# Mutations in a nanobody designed against an HPt domain-containing protein

The target is an HPt domain-containing protein from Bdellovibrionales.

Target sequence: MSLDDLLKQLQKEYLEEIPSRIEGIQSHVDAKNMDALKEDFHKMKGTGKTYGIPEITELGEKMESLFLACPAQGLSRVNEALAILSRIHDSRTQGQAYMIHEDSRFMEIQKAS

Starting nanobody, numbered sequentially along the chain: QVQLVESGGGLVQAGGSLRLSCAASGATGTFFIMTWFRQAPGKEREFVAAVVGLRPRTTYLPSVKGRFTISRDNAKNTVYLQMSSLKPEDTAVYYCGGFFDFADILLGDFDYWGQGTQVTVSS

Predicted structure:
């Protein structure tokens, strides 16, 4: 296995965990666990770029900022963030970067952050 | 400034062993990817081994698999290459590299390479 093949495999594994991460975030929404939600987006910020998916880092950064400033505002945007995360997953599974700056939901998250 | 320093090279007879070390200084975090490359005179630089991620994962040039073992100490930002059953064709300057994310490696021109350590395997 070449280094390039290993990196592609690790990115694939990171992507394959995203549906489970979405479920985990939804569970924290249901429990109104604001600290866990902030940590969820902090982890996205910290791992997205590392695995070659900088749009995950961008989403995590803006959502973490909302939770730091006002948890209620963060909570009100989580469903939009999960929809964006699902689109990133689908696009990257097809080998394409998601154009997050063209997503109107992300534009609203940026304005709020 | 990040600096990588390789050590442990030398002259060894075929069938022998060497352990290479590479220590990083000036880094503000743990490298996600650490690698060994080698270059023999008149040849292109050749990938030897890499260790990637936190669990970690490893990969090897097919011709060294089973003879070389890469490992790392994340706390020290240090990578090792245990070489055994050495052959004359392993003669080269060995370089280590460290990278924080996938984008750094894709650019192909990194400031995170060391000066190299000479390995010479006599027949």
């Amino acid at each position: 296995m070449s280094l390039d093949d290993l990196l592609k495999q690790l990115q694939k594994e990171y992507l394959e965990e995203i549906p489970s991460r979405i479920e985990g975030i939804q569970s924290h929404v249901d429990a109104k666990n604001m600290d866990a939600l902030k940590e969820d987006f902090h982890k996205m910020k910290g791992t997205g770029k590392t695995y070659g998916i900088p749009e995950i880092t961008e989403l995590g950064e803006k959502m973490e900022s909302l939770f730091l400033a006002c948890p209620a505002q963060g909570l009100s945007r989580v469903n939009e963030a999960l929809a964006i995360l699902s689109r990133i997953h689908d696009s990257r599974t097809q080998g394409q970067a998601y154009m997050i700056h063209e997503d109107s939901r992300f534009m609203e998250i940026q304005k709020a952050s | 400034q990040v600096q990588l320093v390789e050590s442990g090279g030398g002259l060894v007879q075929a069938g022998g062993s060497l352990r290479l070390s590479c220590a990083a200084s000036g880094a503000t975090g743990t490298f996600f990817i650490m690698t060994w490359f080698r270059q023999a005179p008149g040849k292109e630089r050749e990938f030897v081994a890499a260790v990637v991620g936190l669990r970690p994962r490893t990969t090897y040039l097919p011709s060294v698999k089973g003879r070389f073992t890469i490992s790392r100490d994340n706390a020290k930002n240090t990578v090792y290459l245990q070489m055994s059953s050495l052959k004359p064709e392993d003669t080269a300057v060995y370089y280590c590299g460290g990278f924080f994310d996938f984008a750094d490696i894709l650019l192909g021109d990194f400031d995170y390479w060391g000066q190299g350590t000479q390995v010479t395997v006599s027949s």

Nothing here has been assayed; every structure and every effect on binding is a model's prediction.

(1) The p.Ala103Trp variant, altered in CDR3, looks in the model like a far worse binder than the starting nanobody, which remains the template. Ala103 has no lasting contact with the target, and with tryptophan the nanobody cannot be placed reliably. The large indole may be hard to accommodate in this version of the loop, but no contact shows why.

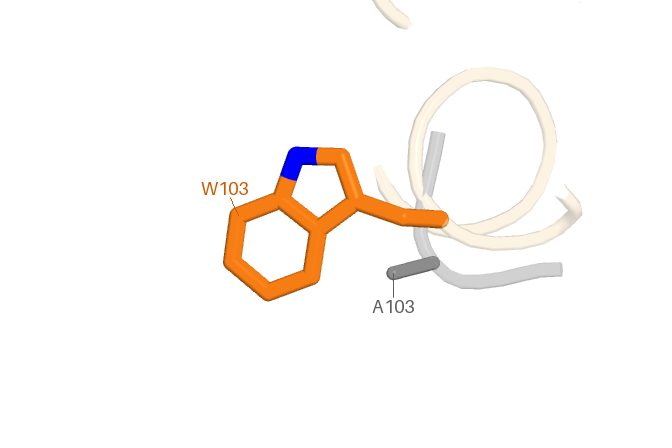
p.Ala103Trp overlaid on the template's pose, with the old side chain gray and the new one orange; target residues, blue in close-ups, are too distant to appear. Dashes in these pictures mark polar contacts in a single prediction; some don't hold up in repeat predictions, and the text doesn't count them.

(2) In silico, p.Asp111Tyr in CDR3 should lower affinity for the target, and the mutation is dropped. Neither the aspartate nor the tyrosine touches the target consistently, so the contacts do not explain the loss.

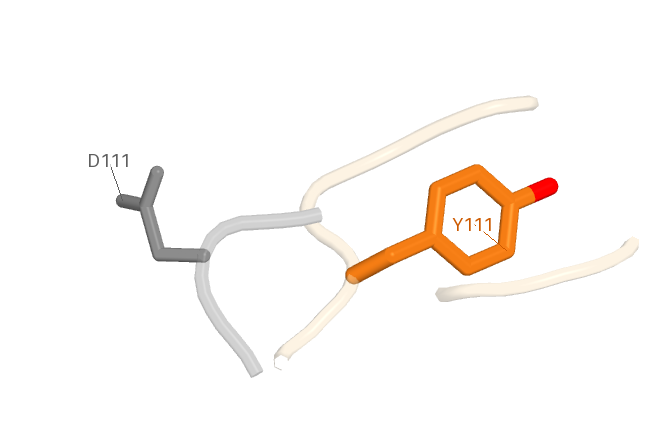
p.Asp111Tyr, with the template overlaid on the variant's pose and no target residue in range.

(3) For p.Phe102Asn in CDR3, predicted binding goes down sharply. The template's Phe102 lies against the target's Leu7, Gln11, Thr50, Tyr51 and Gly52, spanning a helix and a loop, and forms a backbone-to-backbone hydrogen bond with Thr50. The variant has no dependable binding mode. A small polar amide probably cannot fill the space that the ring occupies, and Phe102 stays.

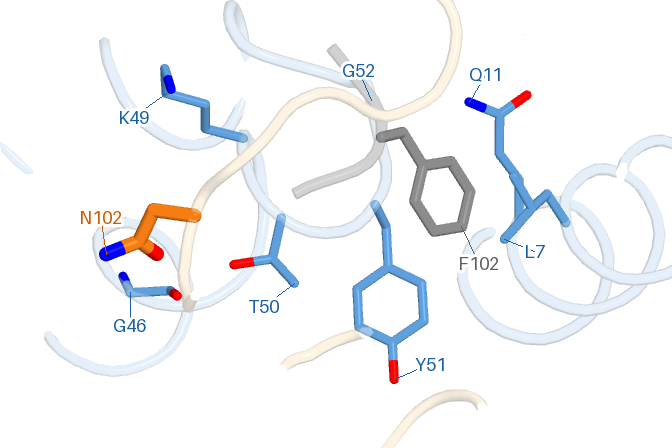
p.Phe102Asn overlaid on the template's pose, near the target's Leu7, Gln11, Thr50, Tyr51 and Gly52.

(4) In silico, the affinity of the CDR1 variant p.Thr35Trp declines steeply relative to the template, which is retained. Thr35 makes no persistent target contact, yet with tryptophan the arrangement of the complex becomes uncertain. The added bulk may disturb neighboring nanobody residues that do form the interface.

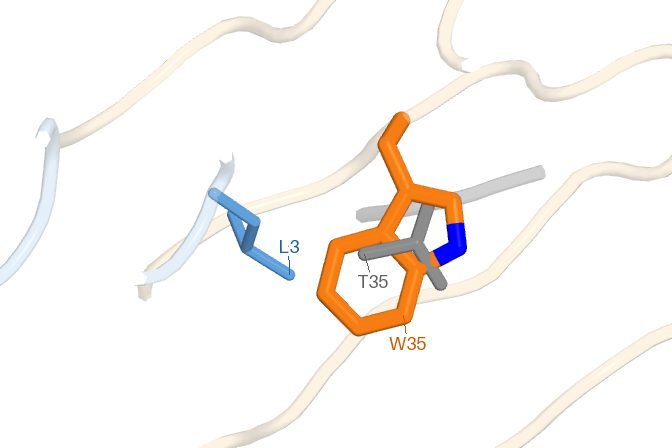
p.Thr35Trp, with the target's Leu3.

(5) The thing to know about p.Ile33Phe, also in CDR1, is that it is predicted to weaken the interaction greatly. Ile33 only grazes the target's Leu7, and phenylalanine yields no trustworthy complex. A light contact need not mean spare room, and the rigid ring may not fit where the branched chain does. The template keeps Ile33.

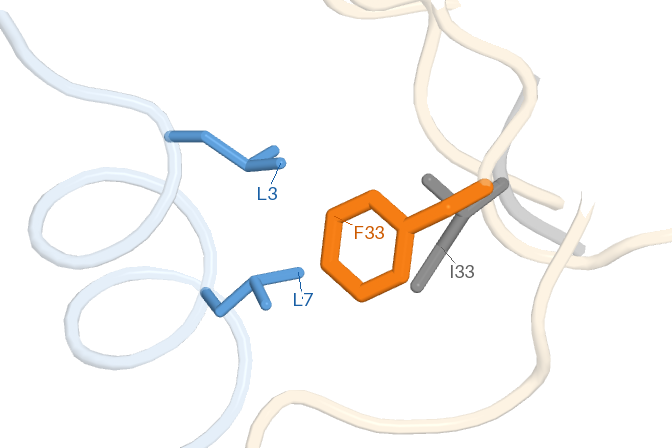
p.Ile33Phe overlaid on the template's pose, beside the target's Leu3 and Leu7.

(6) The expectation is that p.Ile105Tyr in CDR3 strengthens binding, and this variant becomes the template. Ile105 rests against the target's helical Leu3 and Leu7. Tyrosine preserves both contacts and adds a hydrogen bond to the target's Asp4. The gain plausibly comes from its dual character: a ring to cover the leucines and a hydroxyl to meet the adjacent acid.

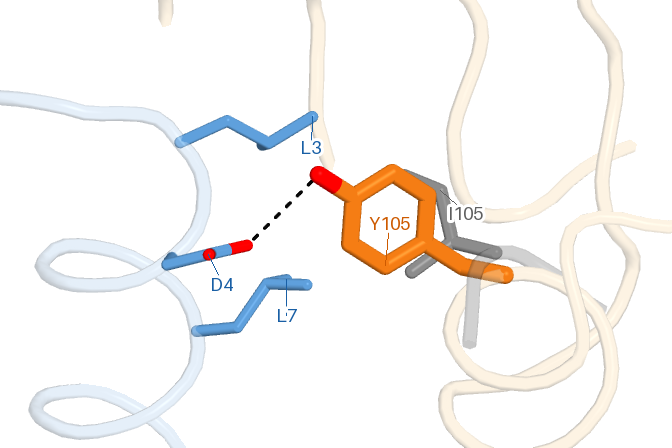
p.Ile105Tyr, with the target's Leu3, Asp4 and Leu7.

(7) As modelled, the CDR2 variant p.Thr59Tyr looks like a much worse binder than the template and is set aside. Thr59 hydrogen-bonds to the backbone of the target's Met1 and touches Leu6, whereas the variant cannot be positioned with confidence. Tyrosine also has a hydroxyl, but carries it much farther out, probably too far for this close approach to the target's first residues.

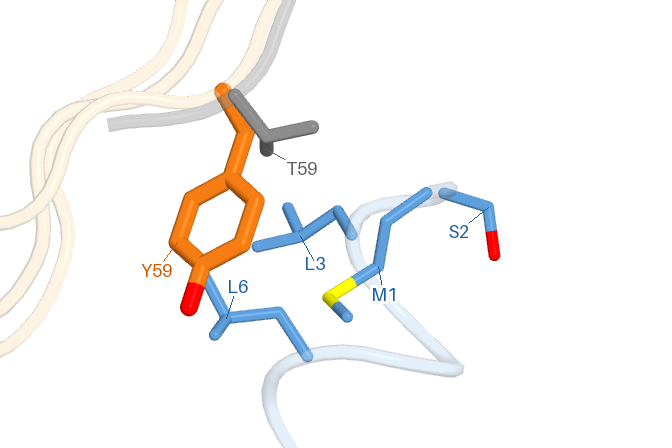
p.Thr59Tyr overlaid on the template's pose, with the target's Met1, Ser2, Leu3 and Leu6.

(8) In silico, p.Arg57Pro in CDR2 should lower affinity substantially, so the template stands. Arg57 lies along the target's Leu6 and Leu10 and forms a salt bridge with Glu13. Proline keeps the leucine contacts but loses the charge pair, and new packing of the nanobody's Tyr105 against the target's Asp4 does not compensate. The missing salt bridge is a likely cause, although proline's restriction of the backbone may also contribute.

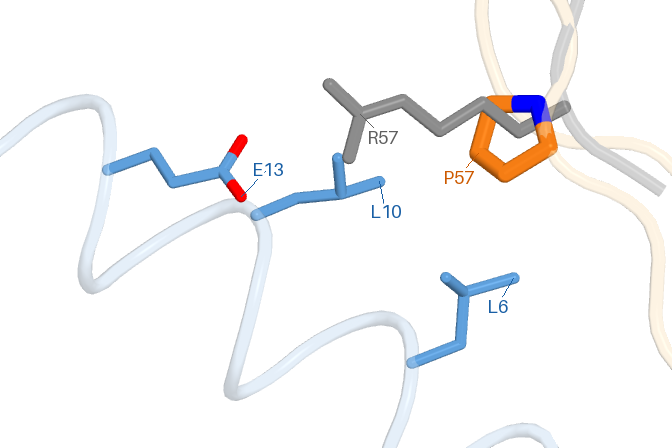
p.Arg57Pro, with the target's Leu6, Leu10 and Glu13.

(9) For p.Asp101Trp in CDR3, computed binding goes far down, and the mutation is rejected. Both residues contact Lys49 and Thr50 in the target's loop, but only aspartate forms a salt bridge with Lys49. The penalty may reflect the lost charge, the bulk of an indole at a polar site, or both; this variant does not separate them.

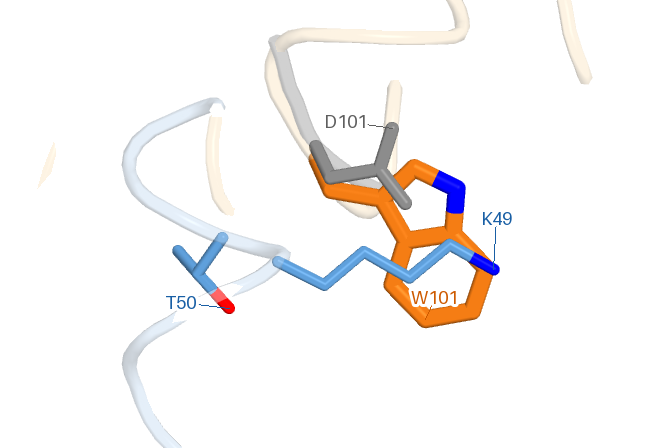
p.Asp101Trp, with the target's Lys49 and Thr50.

(10) In silico, the p.Phe102Tyr variant's affinity improves greatly over the template. Tyrosine retains the contacts with the target's Leu7, Gln11, Tyr51 and Gly52 and the backbone hydrogen bond to Thr50, though it no longer packs against that threonine. Next door, the nanobody's Ala103 now touches the target's Lys49, and their backbones share a hydrogen bond. The new hydroxyl has no evident partner, so the benefit may come from a reseating of CDR3 along the target's loop. The template now carries Tyr102 and Tyr105.

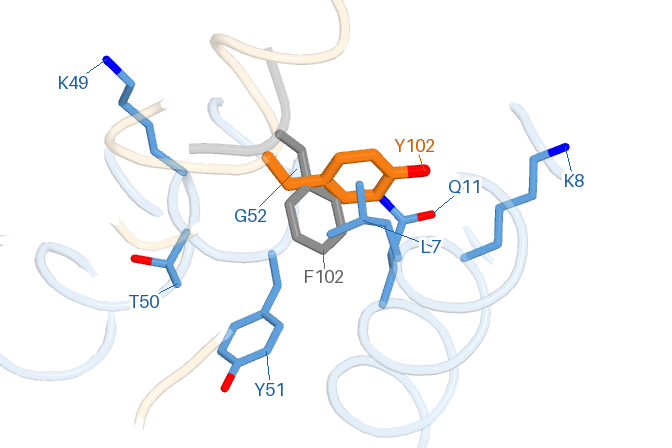
p.Phe102Tyr, with the target's Leu7, Gln11 and Lys49 through Gly52.

(11) The main point about p.Tyr102Glu is that it severely weakens the modelled interaction, so Tyr102 stays. Glutamate still reaches the target's Leu7, Tyr51 and Gly52 and keeps the backbone bond to Thr50, but loses Gln11. A carboxylate is probably costly to shelter from water here. Together with the asparagine result, this suggests that the site calls for an aromatic ring.

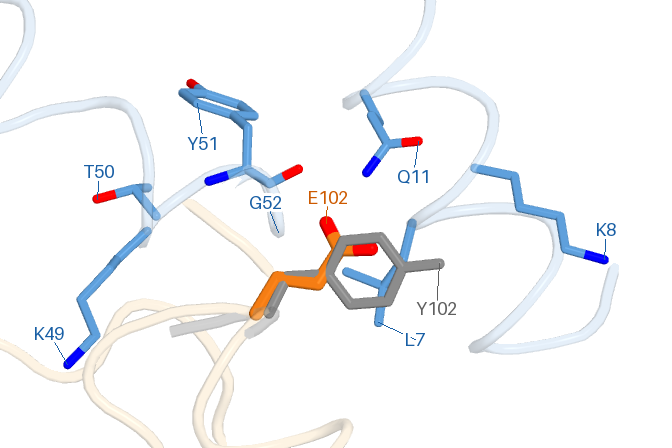
p.Tyr102Glu, with the target's Leu7, Gln11 and Lys49 through Gly52.

(12) The prediction is that p.Asp104Asn in CDR3 leaves binding essentially unchanged, and the template keeps Asp104. The aspartate forms a salt bridge with the target's Lys49, while asparagine makes no stable contact. This ion pair apparently contributes little, as is common where water competes for both charges.

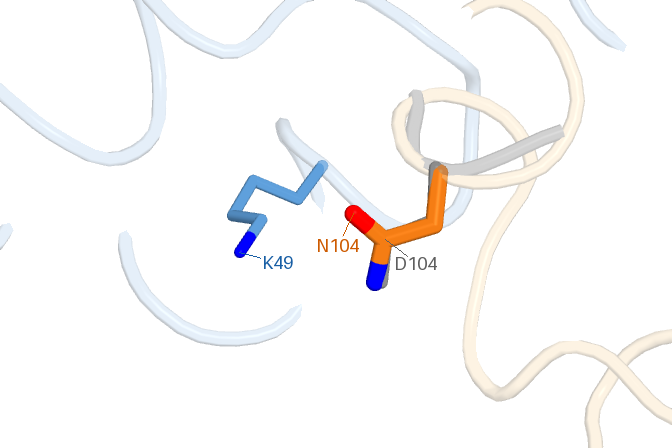
p.Asp104Asn, with the target's Lys49.

(13) The p.Ala103Trp variant, made this time from the template bearing Tyr102 and Tyr105, looks in the model like a better binder and becomes the template. Tryptophan keeps alanine's packing and backbone hydrogen bond with the target's Lys49 and extends to Gly52 and Pro54. This wider coverage seems to outweigh the loss of the salt bridge between the nanobody's Asp101 and the target's Lys49. The same mutation fares very poorly in variant 1, whose template has no steady contact at position 103. The contact gained with Tyr102 may be what positions the indole, although a role for Tyr105 cannot be excluded.

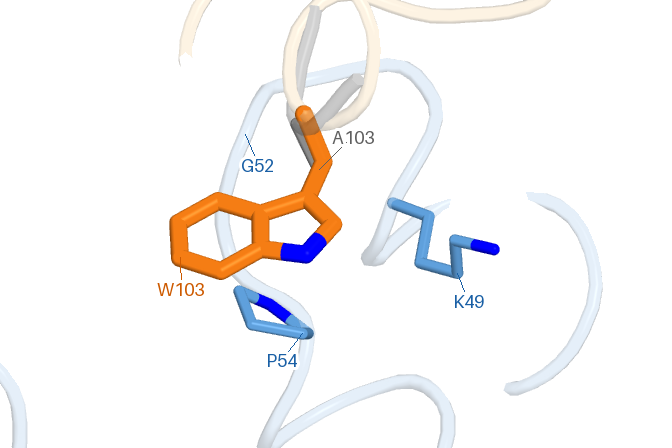
p.Ala103Trp, with the target's Lys49, Gly52 and Pro54.

(14) In silico, p.Phe32Thr in CDR1 should lower affinity by a wide margin, and it is not adopted. Phe32 sits against the target's Thr50 and Tyr51, whereas threonine only brushes Thr50. The short side chain presumably leaves this part of the target's loop poorly covered.

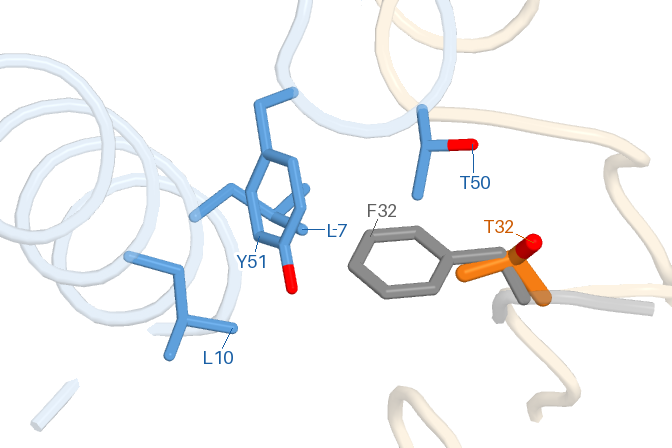
p.Phe32Thr, with the target's Leu7, Leu10, Thr50 and Tyr51.

(15) For p.Phe32Tyr, predicted binding stays about level, and Phe32 is retained. Tyrosine holds the contact with the target's Thr50 but not Tyr51, and the nanobody's Ile33 loses touch with the target's Leu3. Set beside the threonine result, this suggests that a ring seated on Thr50 matters more than either lost contact.

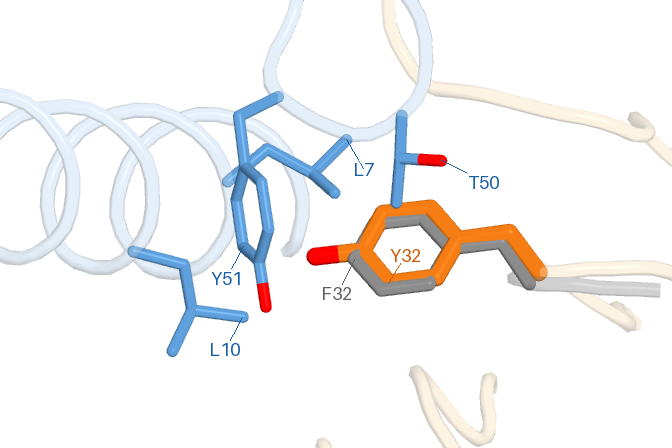
p.Phe32Tyr, with the target's Leu7, Leu10, Thr50 and Tyr51.

(16) In silico, the affinity of the CDR2 variant p.Thr58Arg is roughly on par with the template, which is unchanged. Thr58 merely skims the target's Leu6, and arginine finds no regular partner. The side chain probably points away from the interface, where size and charge matter little.

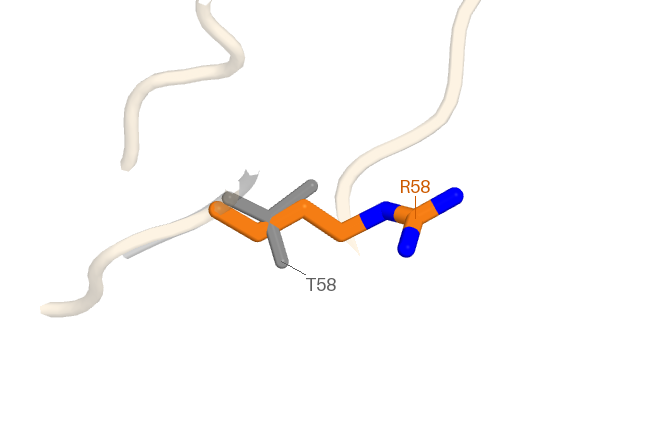
p.Thr58Arg, with no target residue near enough to draw.

The best design overall is variant 13, which combines p.Phe102Tyr, p.Ala103Trp and p.Ile105Tyr. It is predicted to bind far better than the starting nanobody, and its interface is modelled with confidence.

Final sequence: QVQLVESGGGLVQAGGSLRLSCAASGATGTFFIMTWFRQAPGKEREFVAAVVGLRPRTTYLPSVKGRFTISRDNAKNTVYLQMSSLKPEDTAVYYCGGFFDYWDYLLGDFDYWGQGTQVTVSS

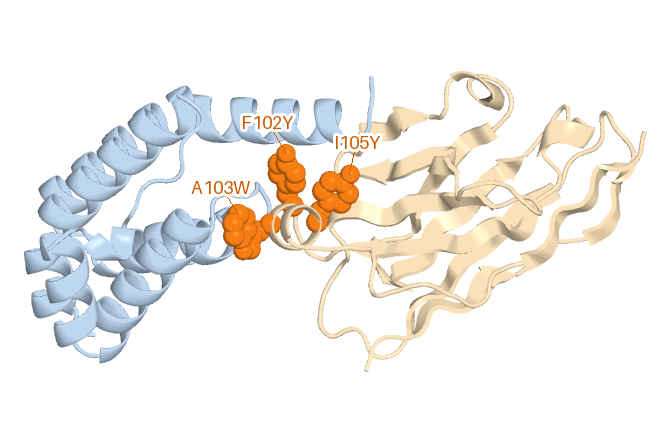
The final complex, with the target pale blue, the nanobody pale orange and the side chains that differ from the start as orange spheres.

The predictions favor a binder that covers both the target's leucine-rich helix face (Leu3, Leu6, Leu7 and Leu10) and its loop from Lys49 to Gly52. On the helix, the nanobody's Ile33, Phe47, Ala50 and Val52 supply nonpolar packing. Around them, the favored residues combine packing with a polar bond to the target: Tyr105 to Asp4, the long, positive Arg57 to Glu13, and the compact Thr59 to the Met1 backbone. Against the loop, the preferred nanobody has phenylalanine or tyrosine at 32, the small aspartate at 101 and tyrosine at 102. Tryptophan is favored at 103 once Tyr102 and Tyr105 are present, and the backbones of 102 and 103 pair with the target's.

The predictions disfavor small polar or charged replacements for the ring at nanobody position 102, threonine at 32, proline at 57, and aromatic bulk at 33, 35, 59, 101 or 111. The mutations tried at 58 and 104 make little difference. Every predicted gain comes from an aromatic CDR3 side chain that keeps most or all of an existing set of contacts while the loop acquires new ones.